The target is an HxlR-type helix-turn-helix domain protein from Pseudomonadota, part of a family of DNA-binding regulators.

Its sequence is: MEPLLKFLAQEWMSHIIWALGQNNALRFAEIRRALPGSISARVLSARLKSLEGKGFVIRCDLSENVRHVEYSLTAEGQALDAELRRSEAFSHARYGQVLARSAGE

The site is largely helical. It takes in the target's N-terminal stretch from Met1 to Trp18, a turn from Ala34 to Gly37, and a C-terminal stretch from Leu80 to Leu99. The binder is a 79-residue helical miniprotein whose third helix makes most of the contacts.

The starting design is: PSKEERGFIELGEAIKALLKEVPPELSEMGKLLEEQIEKHYKKYKSLPEKHKEQYGKVSLMLLAYIYGFLAEKVEEARQ

Co-folded model of the target and the binder:
Amino acid sequence: MEPLLKFLAQEWMSHIIWALGQNNALRFAEIRRALPGSISARVLSARLKSLEGKGFVIRCDLSENVRHVEYSLTAEGQALDAELRRSEAFSHARYGQVLARSAGE
Amino acid sequence: PSKEERGFIELGEAIKALLKEVPPELSEMGKLLEEQIEKHYKKYKSLPEKHKEQYGKVSLMLLAYIYGFLAEKVEEARQ
Repeated sequence: MEPLLKFLAQEWMSHIIWALGQNNALRFAEIRRALPGSISARVLSARLKSLEGKGFVIRCDLSENVRHVEYSLTAEGQALDAELRRSEAFSHARYGQVLARSAGE
Repeated sequence: PSKEERGFIELGEAIKALLKEVPPELSEMGKLLEEQIEKHYKKYKSLPEKHKEQYGKVSLMLLAYIYGFLAEKVEEARQ
């Protein structure tokens, strides 16, 4: 669990998972446009390779006469995306309680 | 401040408080989370307004999830 969370905490990882979770499949340029802000092609490529190596992303090379590569979430990637969405409100309540206790100190 | 900005501030203070109670085996992860909260908040503040809401929402989703994991482990250690 710890190594996975450290991996996911890297910049853009959650955003890429979120973008792919909103869509069935995206091409590289479409992912870049879906992200909130600028990500270099070099960084996005490295992040996608890492996500593929960890089993969260599938790279589908559908190229024939022209280059056509799509990216999508694996079952594990979809489960992670769903877990993050489900836990958002729960985690907000939890750290709100911690802050209330700290303010009381 | 926006909902997202308040979220970063609150989460940043929450992790500082939590670190006082984190068991030694999770200390590195707790410090890493604190650093990542600060890095994401800095990026959030630097973004054009059109990107802030989405960036903040998605960033906070992951960071709060990791915080929740750590908070559960701290609670388990207290029992």

All structures and outcomes here are computed rather than measured, so each statement about binding is a prediction. Every trial mutates the running best, which begins as the starting design.

Do Gln36→Met and Val58→Ile affect how the binder binds the target?

Result: They seem to, as predicted binding weakens. Met36, in the binder's second helix, touches target Ala9 as glutamine did. Ile58, in the third helix, keeps valine's neighbours, target Ser14, His15 and Trp18. Elsewhere, binder Leu26 leaves target Glu2, and binder Glu28 loses its salt bridge to target Lys6. The extra bulk may nudge the binder out of place, but neither mutation can be singled out.

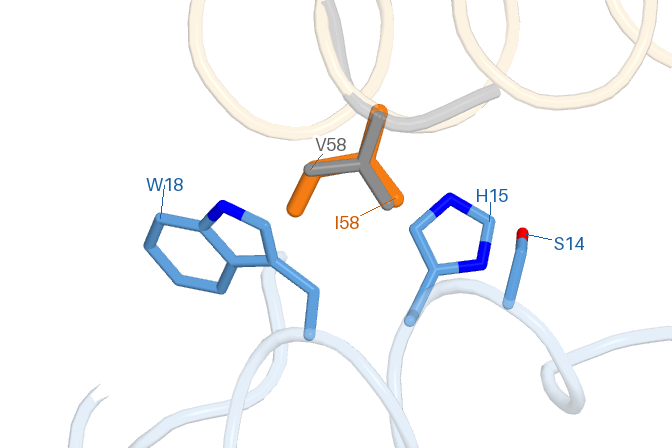
Val58→Ile beside target Ser14, His15 and Trp18, with the old side chain in gray, the new one in orange and the target's residues in blue. These views use one predicted model apiece and draw its polar contacts as dashes; a bond that most other predictions lack is treated as absent in the text.

True or false: with Glu10→Met and Leu62→His, the binder no longer binds as well as the running best?

Result: True, it is predicted to bind far less well. Glu10, in the first helix, lay against target Tyr95 and Leu99, while Leu62, in the third, sat among target Leu8, Ser14 and Leu84. The variant has no reliable pose to inspect. A polar ring plausibly suits that leucine-lined patch poorly, though Met10 may contribute.

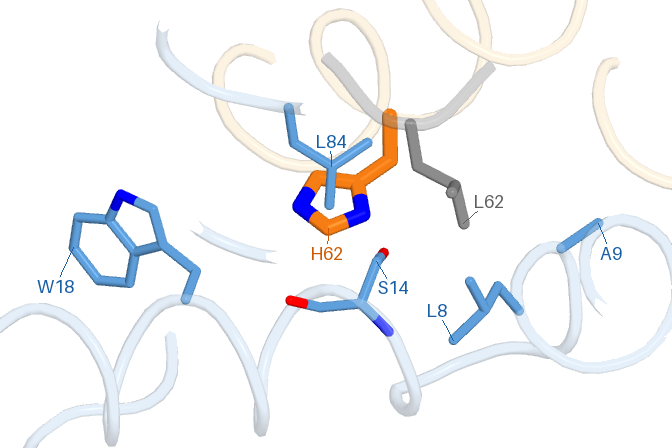
Leu62→His with target Leu8, Ala9, Ser14, Trp18 and Leu84.

Should Gln36→Ala with His51→Glu be considered a gain-of-binding variant?

Result: No, it loses a great deal of predicted binding. Gln36 covered target Ala9, and His51, early in the third helix, rested on target Pro36 and Gly37. No dependable complex emerges. Alanine offers less surface, and glutamate puts a charge where a ring met an uncharged turn, so either could be responsible.

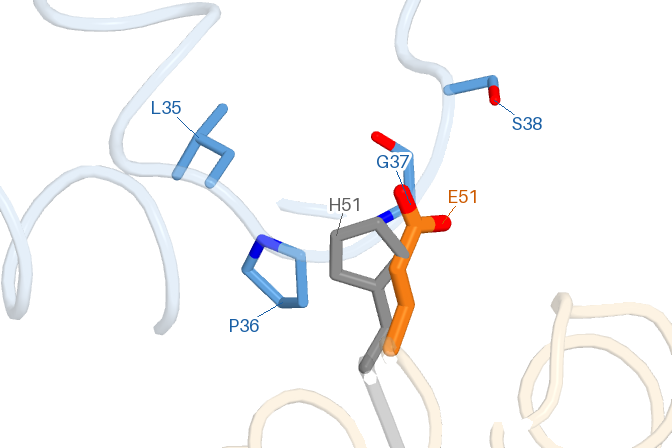
His51→Glu near target Leu35, Pro36, Gly37 and Ser38.

Can the variant with Val58→Leu and Leu62→Phe out-bind the running best?

Result: No, it is predicted to fall far short. These positions lie one helical turn apart, and both original side chains touched target Ser14. The replacements are still hydrophobic, yet the binder's placement becomes uncertain. Enlarging both may overfill the space between target Leu8 and Trp18.

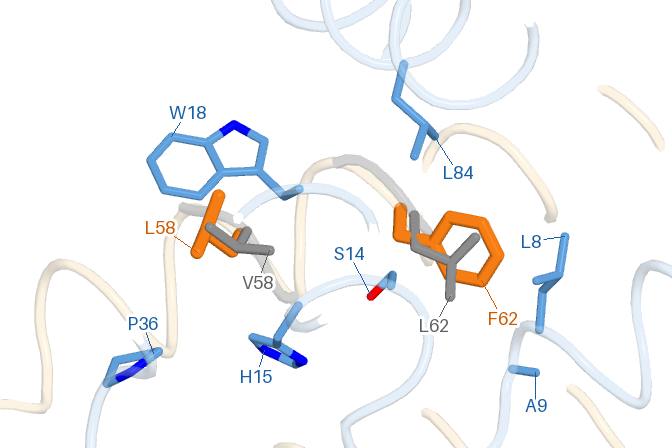
Leu62→Phe and Val58→Leu among target Leu8, Ala9, Ser14, His15, Trp18, Pro36 and Leu84.

After Ala64→Gln, does binding to the target go down?

Result: Yes, predicted binding goes down. Ala64, in the third helix, touched target Tyr95 and hydrogen-bonded through its backbone to target Ser91. Glutamine keeps these contacts and adds a hydrogen bond to Tyr95. Binder Glu21 gains a salt bridge to target Arg101, but binder Arg78 also comes near that like charge, and binder Gly68 loses its backbone hydrogen bond to target Arg94. These mixed changes do not clearly explain the loss.

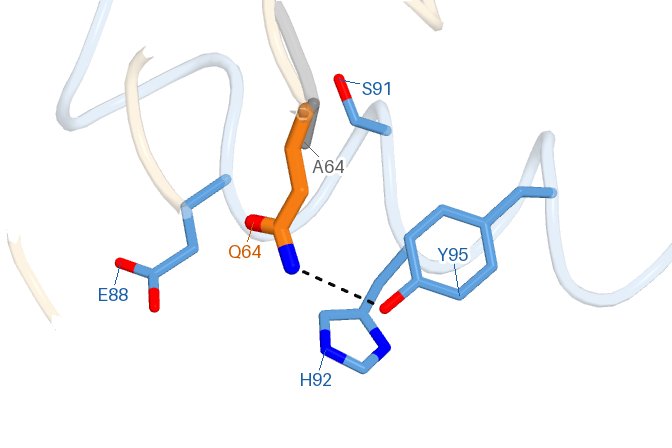
Ala64→Gln beside target Glu88, Ser91, His92 and Tyr95.

Do Glu10→Lys and Ala14→Lys make a difference to binding?

Result: They seem to, with weaker binding predicted. In the first helix, Lys10 gives up glutamate's hold on target Tyr95 and Leu99. Lys14 reaches both, where alanine touched only Leu99, but neither lysine finds an acidic partner. The binder also loses its salt bridge to target Lys6. Added positive charge may be a poor match for this nonpolar patch.

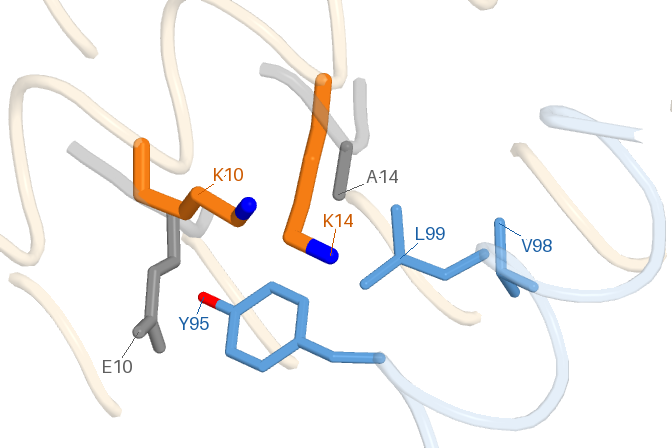
Ala14→Lys and Glu10→Lys near target Tyr95, Val98 and Leu99.

True or false: with His51→Lys, the binder falls behind the running best?

Result: True, it is expected to bind less well. Histidine spanned target Pro36 and Gly37, whereas lysine touches only Pro36. Binder Leu62 also slips off target Leu84, and the salt bridge to target Lys6 goes. A flat ring probably covers this turn better than a flexible, charged chain, which would fit the earlier glutamate variant too.

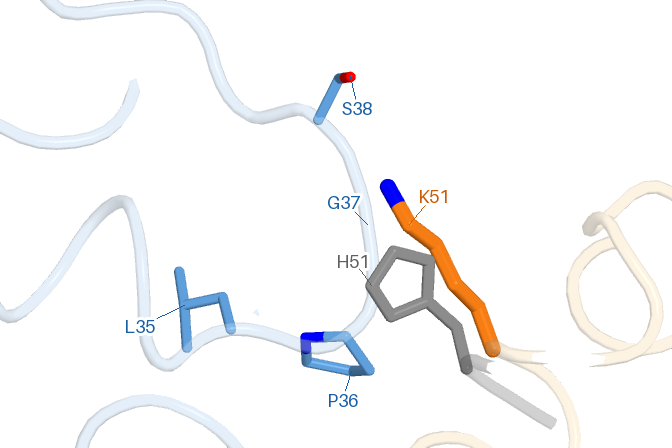
His51→Lys near target Leu35, Pro36, Gly37 and Ser38.

Does Glu28→Gln with Ala64→Phe count as a gain-of-binding variant?

Result: No, predicted binding is about the same. Removing the charge at position 28, in the second helix, costs the salt bridge and leaves only a glancing contact with target Lys6. Phe64 keeps alanine's contacts and spreads over target Ser91 and His92. The effects may cancel, or both may be small. The running best is still the starting design.

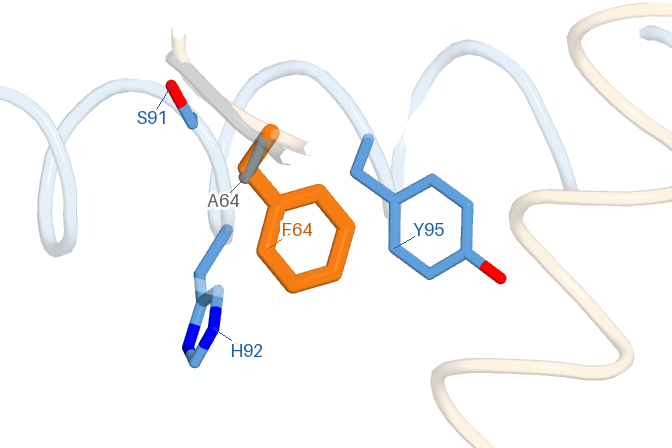
Ala64→Phe beside target Ser91, His92 and Tyr95.

Can the variant with Gln54→Lys and Gly68→Asn out-bind the running best?

Result: Yes, it is predicted to. Both positions are in the third helix. Lys54 lies against target Trp18 and Pro36 as glutamine did, though without the hydrogen bond to the backbone of target Ala34. Asn68 trades glycine's backbone bond to target Arg94 for a hydrogen bond to the backbone of target Ser87 and contact with target Phe90. Binder His40 and Tyr55 also gain hydrogen bonds, to target Ala9 and His15. The credit cannot be divided, and both mutations are carried forward.

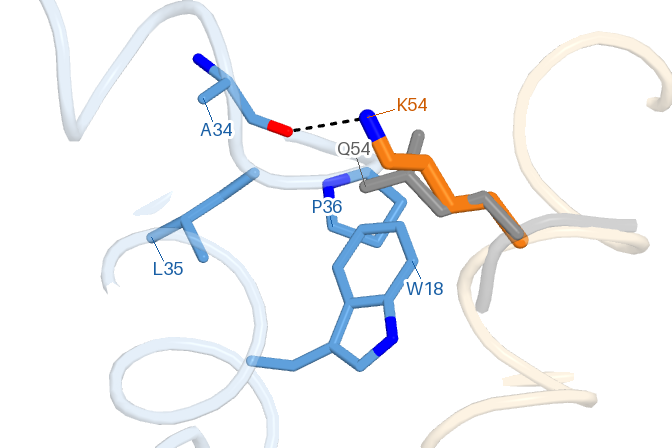
Gln54→Lys with target Trp18, Ala34, Leu35 and Pro36.

After Ala14→Leu and Tyr65→Asp, does binding go down?

Result: Yes, predicted binding drops sharply. Ala14 touched target Leu99 at the edge of the site. Tyr65, in the third helix, lay among target Leu5, Leu8, Glu83, Leu84 and Ser87. The variant finds no convincing pose. Aspartate removes a broad ring and puts negative charge near Glu83, making it the likelier cause, though Leu14 is not ruled out.

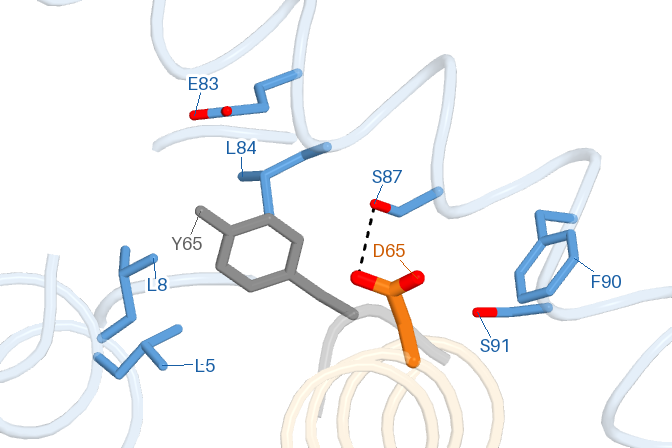
Tyr65→Asp among target Leu5, Leu8, Glu83, Leu84, Ser87, Phe90 and Ser91.

Does Lys57→Arg affect how the binder binds the target?

Result: It doesn't appear to, as predicted binding holds about level. Lys57, in the third helix, had no steady partner, while arginine forms a salt bridge with target Glu88. Meanwhile, binder Asn68 loses its hydrogen bond to target Ser87. That trade may be even, and exposed salt bridges often add little because water competes for both charges. Lysine stays.

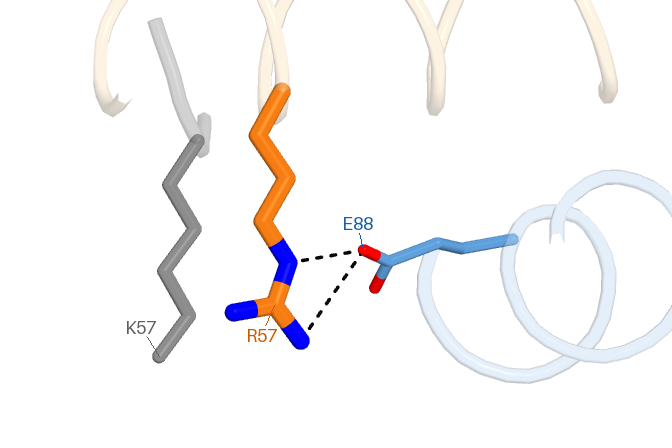
Lys57→Arg near target Glu88.

True or false: with Leu62→Arg and Asn68→Leu, the binder no longer matches the running best?

Result: True, it is predicted to bind much less well. Leu62 was nestled against target Leu8 and Ala9, and Asn68 bonded to the backbone of target Ser87. No trustworthy arrangement remains. Arginine would push a long, charged group into a mostly nonpolar spot, and leucine's side chain cannot hydrogen-bond, so both may cost something.

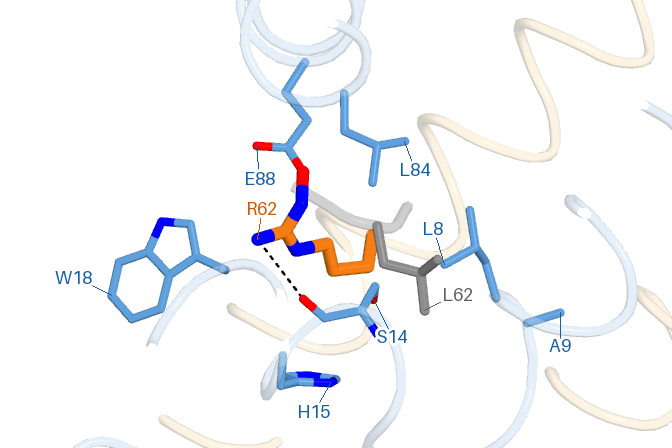
Leu62→Arg with target Leu8, Ala9, Ser14, His15, Trp18, Leu84 and Glu88.

Should His40→Arg be considered a gain-of-binding variant?

Result: Yes, it gains predicted binding. From the second helix, arginine hydrogen-bonds to the backbone of target Ala9, just as histidine did. Binder Leu62 regains target Ser14 and binder Ile66 regains target Leu5, while some other contacts fade. Arginine's reach and positive charge may suit the exposed backbone carbonyl better, although the contacts alone do not settle why. Arg40 joins the running best.

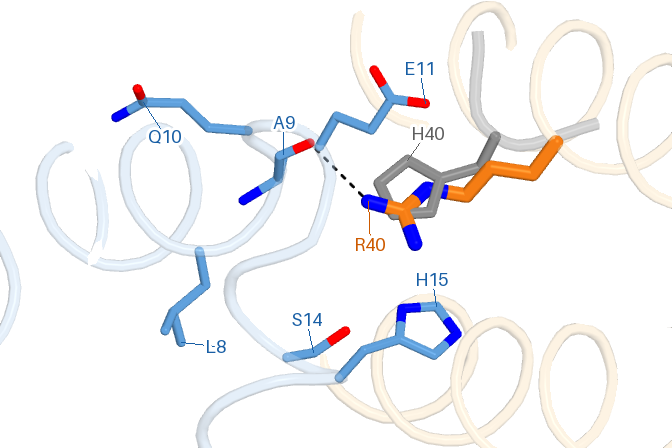
His40→Arg near target Leu8, Ala9, Gln10, Glu11, Ser14 and His15.

Can the Leu62→Ala variant out-bind the running best?

Result: No, it is predicted to fall short. Leucine fitted against target Leu8 and Ser14, whereas alanine only grazes them and Leu84. Binder Arg40 picks up hydrogen bonds to the backbone of target Leu8 and Gln10, but these apparently cannot make up for an underfilled hydrophobic space.

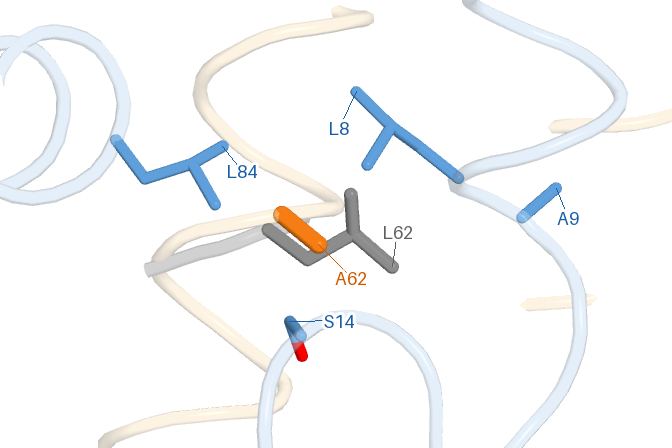
Leu62→Ala with target Leu8, Ala9, Ser14 and Leu84.

After Tyr55→Pro, does binding go down?

Result: Yes, predicted binding falls steeply. Tyr55 lay against target His15 and Pro36 and hydrogen-bonded to His15 through its backbone. Proline keeps only the Pro36 contact, and nearby binder His51 lets go of target Pro36 and Gly37. Besides losing the aromatic surface, proline lacks a backbone NH and probably distorts the third helix.

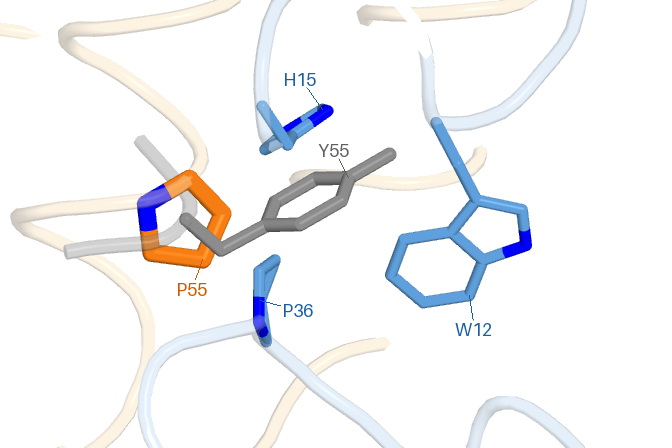
Tyr55→Pro near target Trp12, His15 and Pro36.

Do Val58→Leu and Asn68→Asp affect binding?

Result: They seem to, and predicted binding is far weaker. Val58 sat against target Ser14, His15 and Trp18, while Asn68 by now only brushed target Ser87 and Arg94. The variant has no well-defined pose. Every enlargement of position 58 has fared worse, suggesting a tight fit, but each came with another mutation, and the new charge at position 68 could matter here.

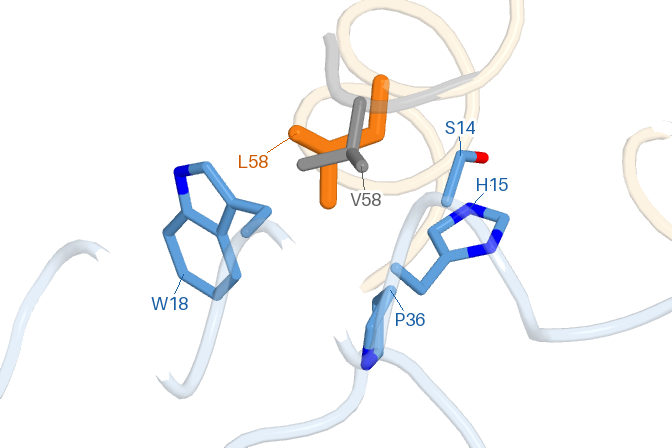
Val58→Leu with target Ser14, His15, Trp18 and Pro36.

True or false: with Ala14→Ile and Ser59→Asn, the binder binds less well than the running best?

Result: True, and the predicted loss is large. Ile14 touches target Val98, where alanine touched Tyr95. In the third helix, Asn59 only skims target His15, much as serine did. Binder Leu26 loses target Glu2, while binder His51 gains a hydrogen bond to the backbone of target Gly37. Such modest changes do not explain so large a drop.

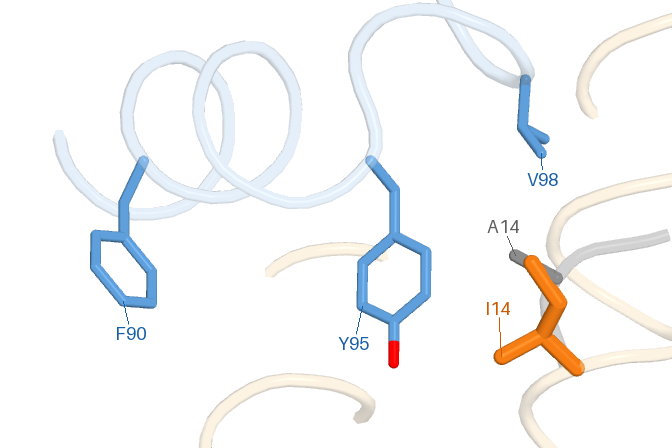
Ala14→Ile near target Phe90, Tyr95 and Val98.

Is Leu62→Asn a gain-of-binding variant?

Result: No, it is predicted to lose heavily. Leucine's contacts with target Leu8 and Ser14 give way to a complex that cannot be placed with confidence. Asparagine is close to leucine in size, yet the loss is larger than with alanine, so burying a polar group here seems to cost more than leaving a gap.

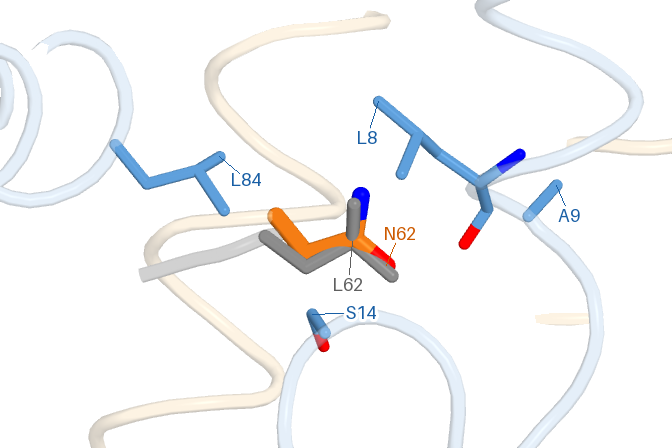
Leu62→Asn with target Leu8, Ala9, Ser14 and Leu84.

Can the variant with Ala64→Gln and Phe69→Lys out-bind the running best?

Result: Yes, it is predicted to. Ala64 had come to rest on target Ser87, and glutamine extends that contact to target Phe90. Further along the third helix, Lys69 keeps phenylalanine's contact with target Leu5 but releases target Met1, which now meets binder Glu28, Met29 and Leu32. Gln64 alone fared worse in the starting design, so the gain may come from Lys69, the pairing or the changed surroundings. Both mutations are kept.

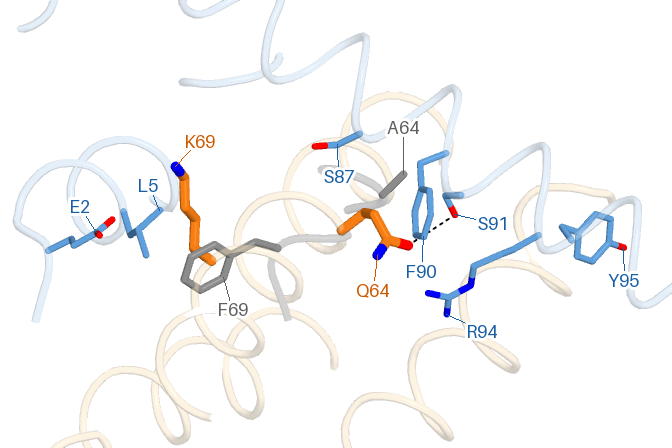
Ala64→Gln and Phe69→Lys with target Glu2, Leu5, Ser87, Phe90, Ser91, Arg94 and Tyr95.

The best design overall carries His40→Arg, Gln54→Lys, Ala64→Gln, Gly68→Asn and Phe69→Lys. It is predicted to bind far better than the starting design, and its interface is modelled with confidence.

Its sequence is: PSKEERGFIELGEAIKALLKEVPPELSEMGKLLEEQIEKRYKKYKSLPEKHKEKYGKVSLMLLQYIYNKLAEKVEEARQ

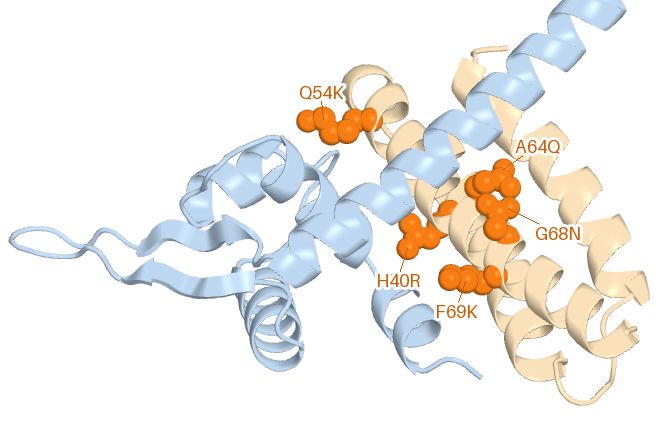
The whole final complex, with the target in pale blue, the binder in pale orange and the side chains that differ from the start as orange spheres.

The predictions favor a binder that lays an intact helix across this site, with a closely fitted hydrophobic middle. The clearest preference is for leucine at binder position 62, against target Leu8 and Ser14. Single mutations also support an aromatic side chain at position 55, against target His15 and Pro36, and histidine at position 51, over target Pro36 and Gly37. Paired mutations suggest keeping a compact valine at position 58, beside target Trp18, and tyrosine at position 65, among target Leu5, Leu8 and Leu84. Binder Met61 covers target Trp18 and Leu84 too, but is untested.

Around that middle, the predictions favor long polar side chains. Binder Arg40, bonded to the backbone of target Ala9, is the one gain traced to a single mutation. Lys54 with Asn68, and Gln64 with Lys69, are supported only as pairs, and Asn68 has no steady contact in the final model. Binder Lys43, Lys57 and Lys73 form salt bridges with target Glu11, Glu88 and Glu2, though a new salt bridge or hydrogen bond does not guarantee a predicted gain.

The changes to avoid are a polar or undersized residue at position 62, proline at position 55 and a charged side chain at position 51. Less certainly, the predictions also disfavor extra bulk at positions 14, 58 and 62, and an acid at position 65.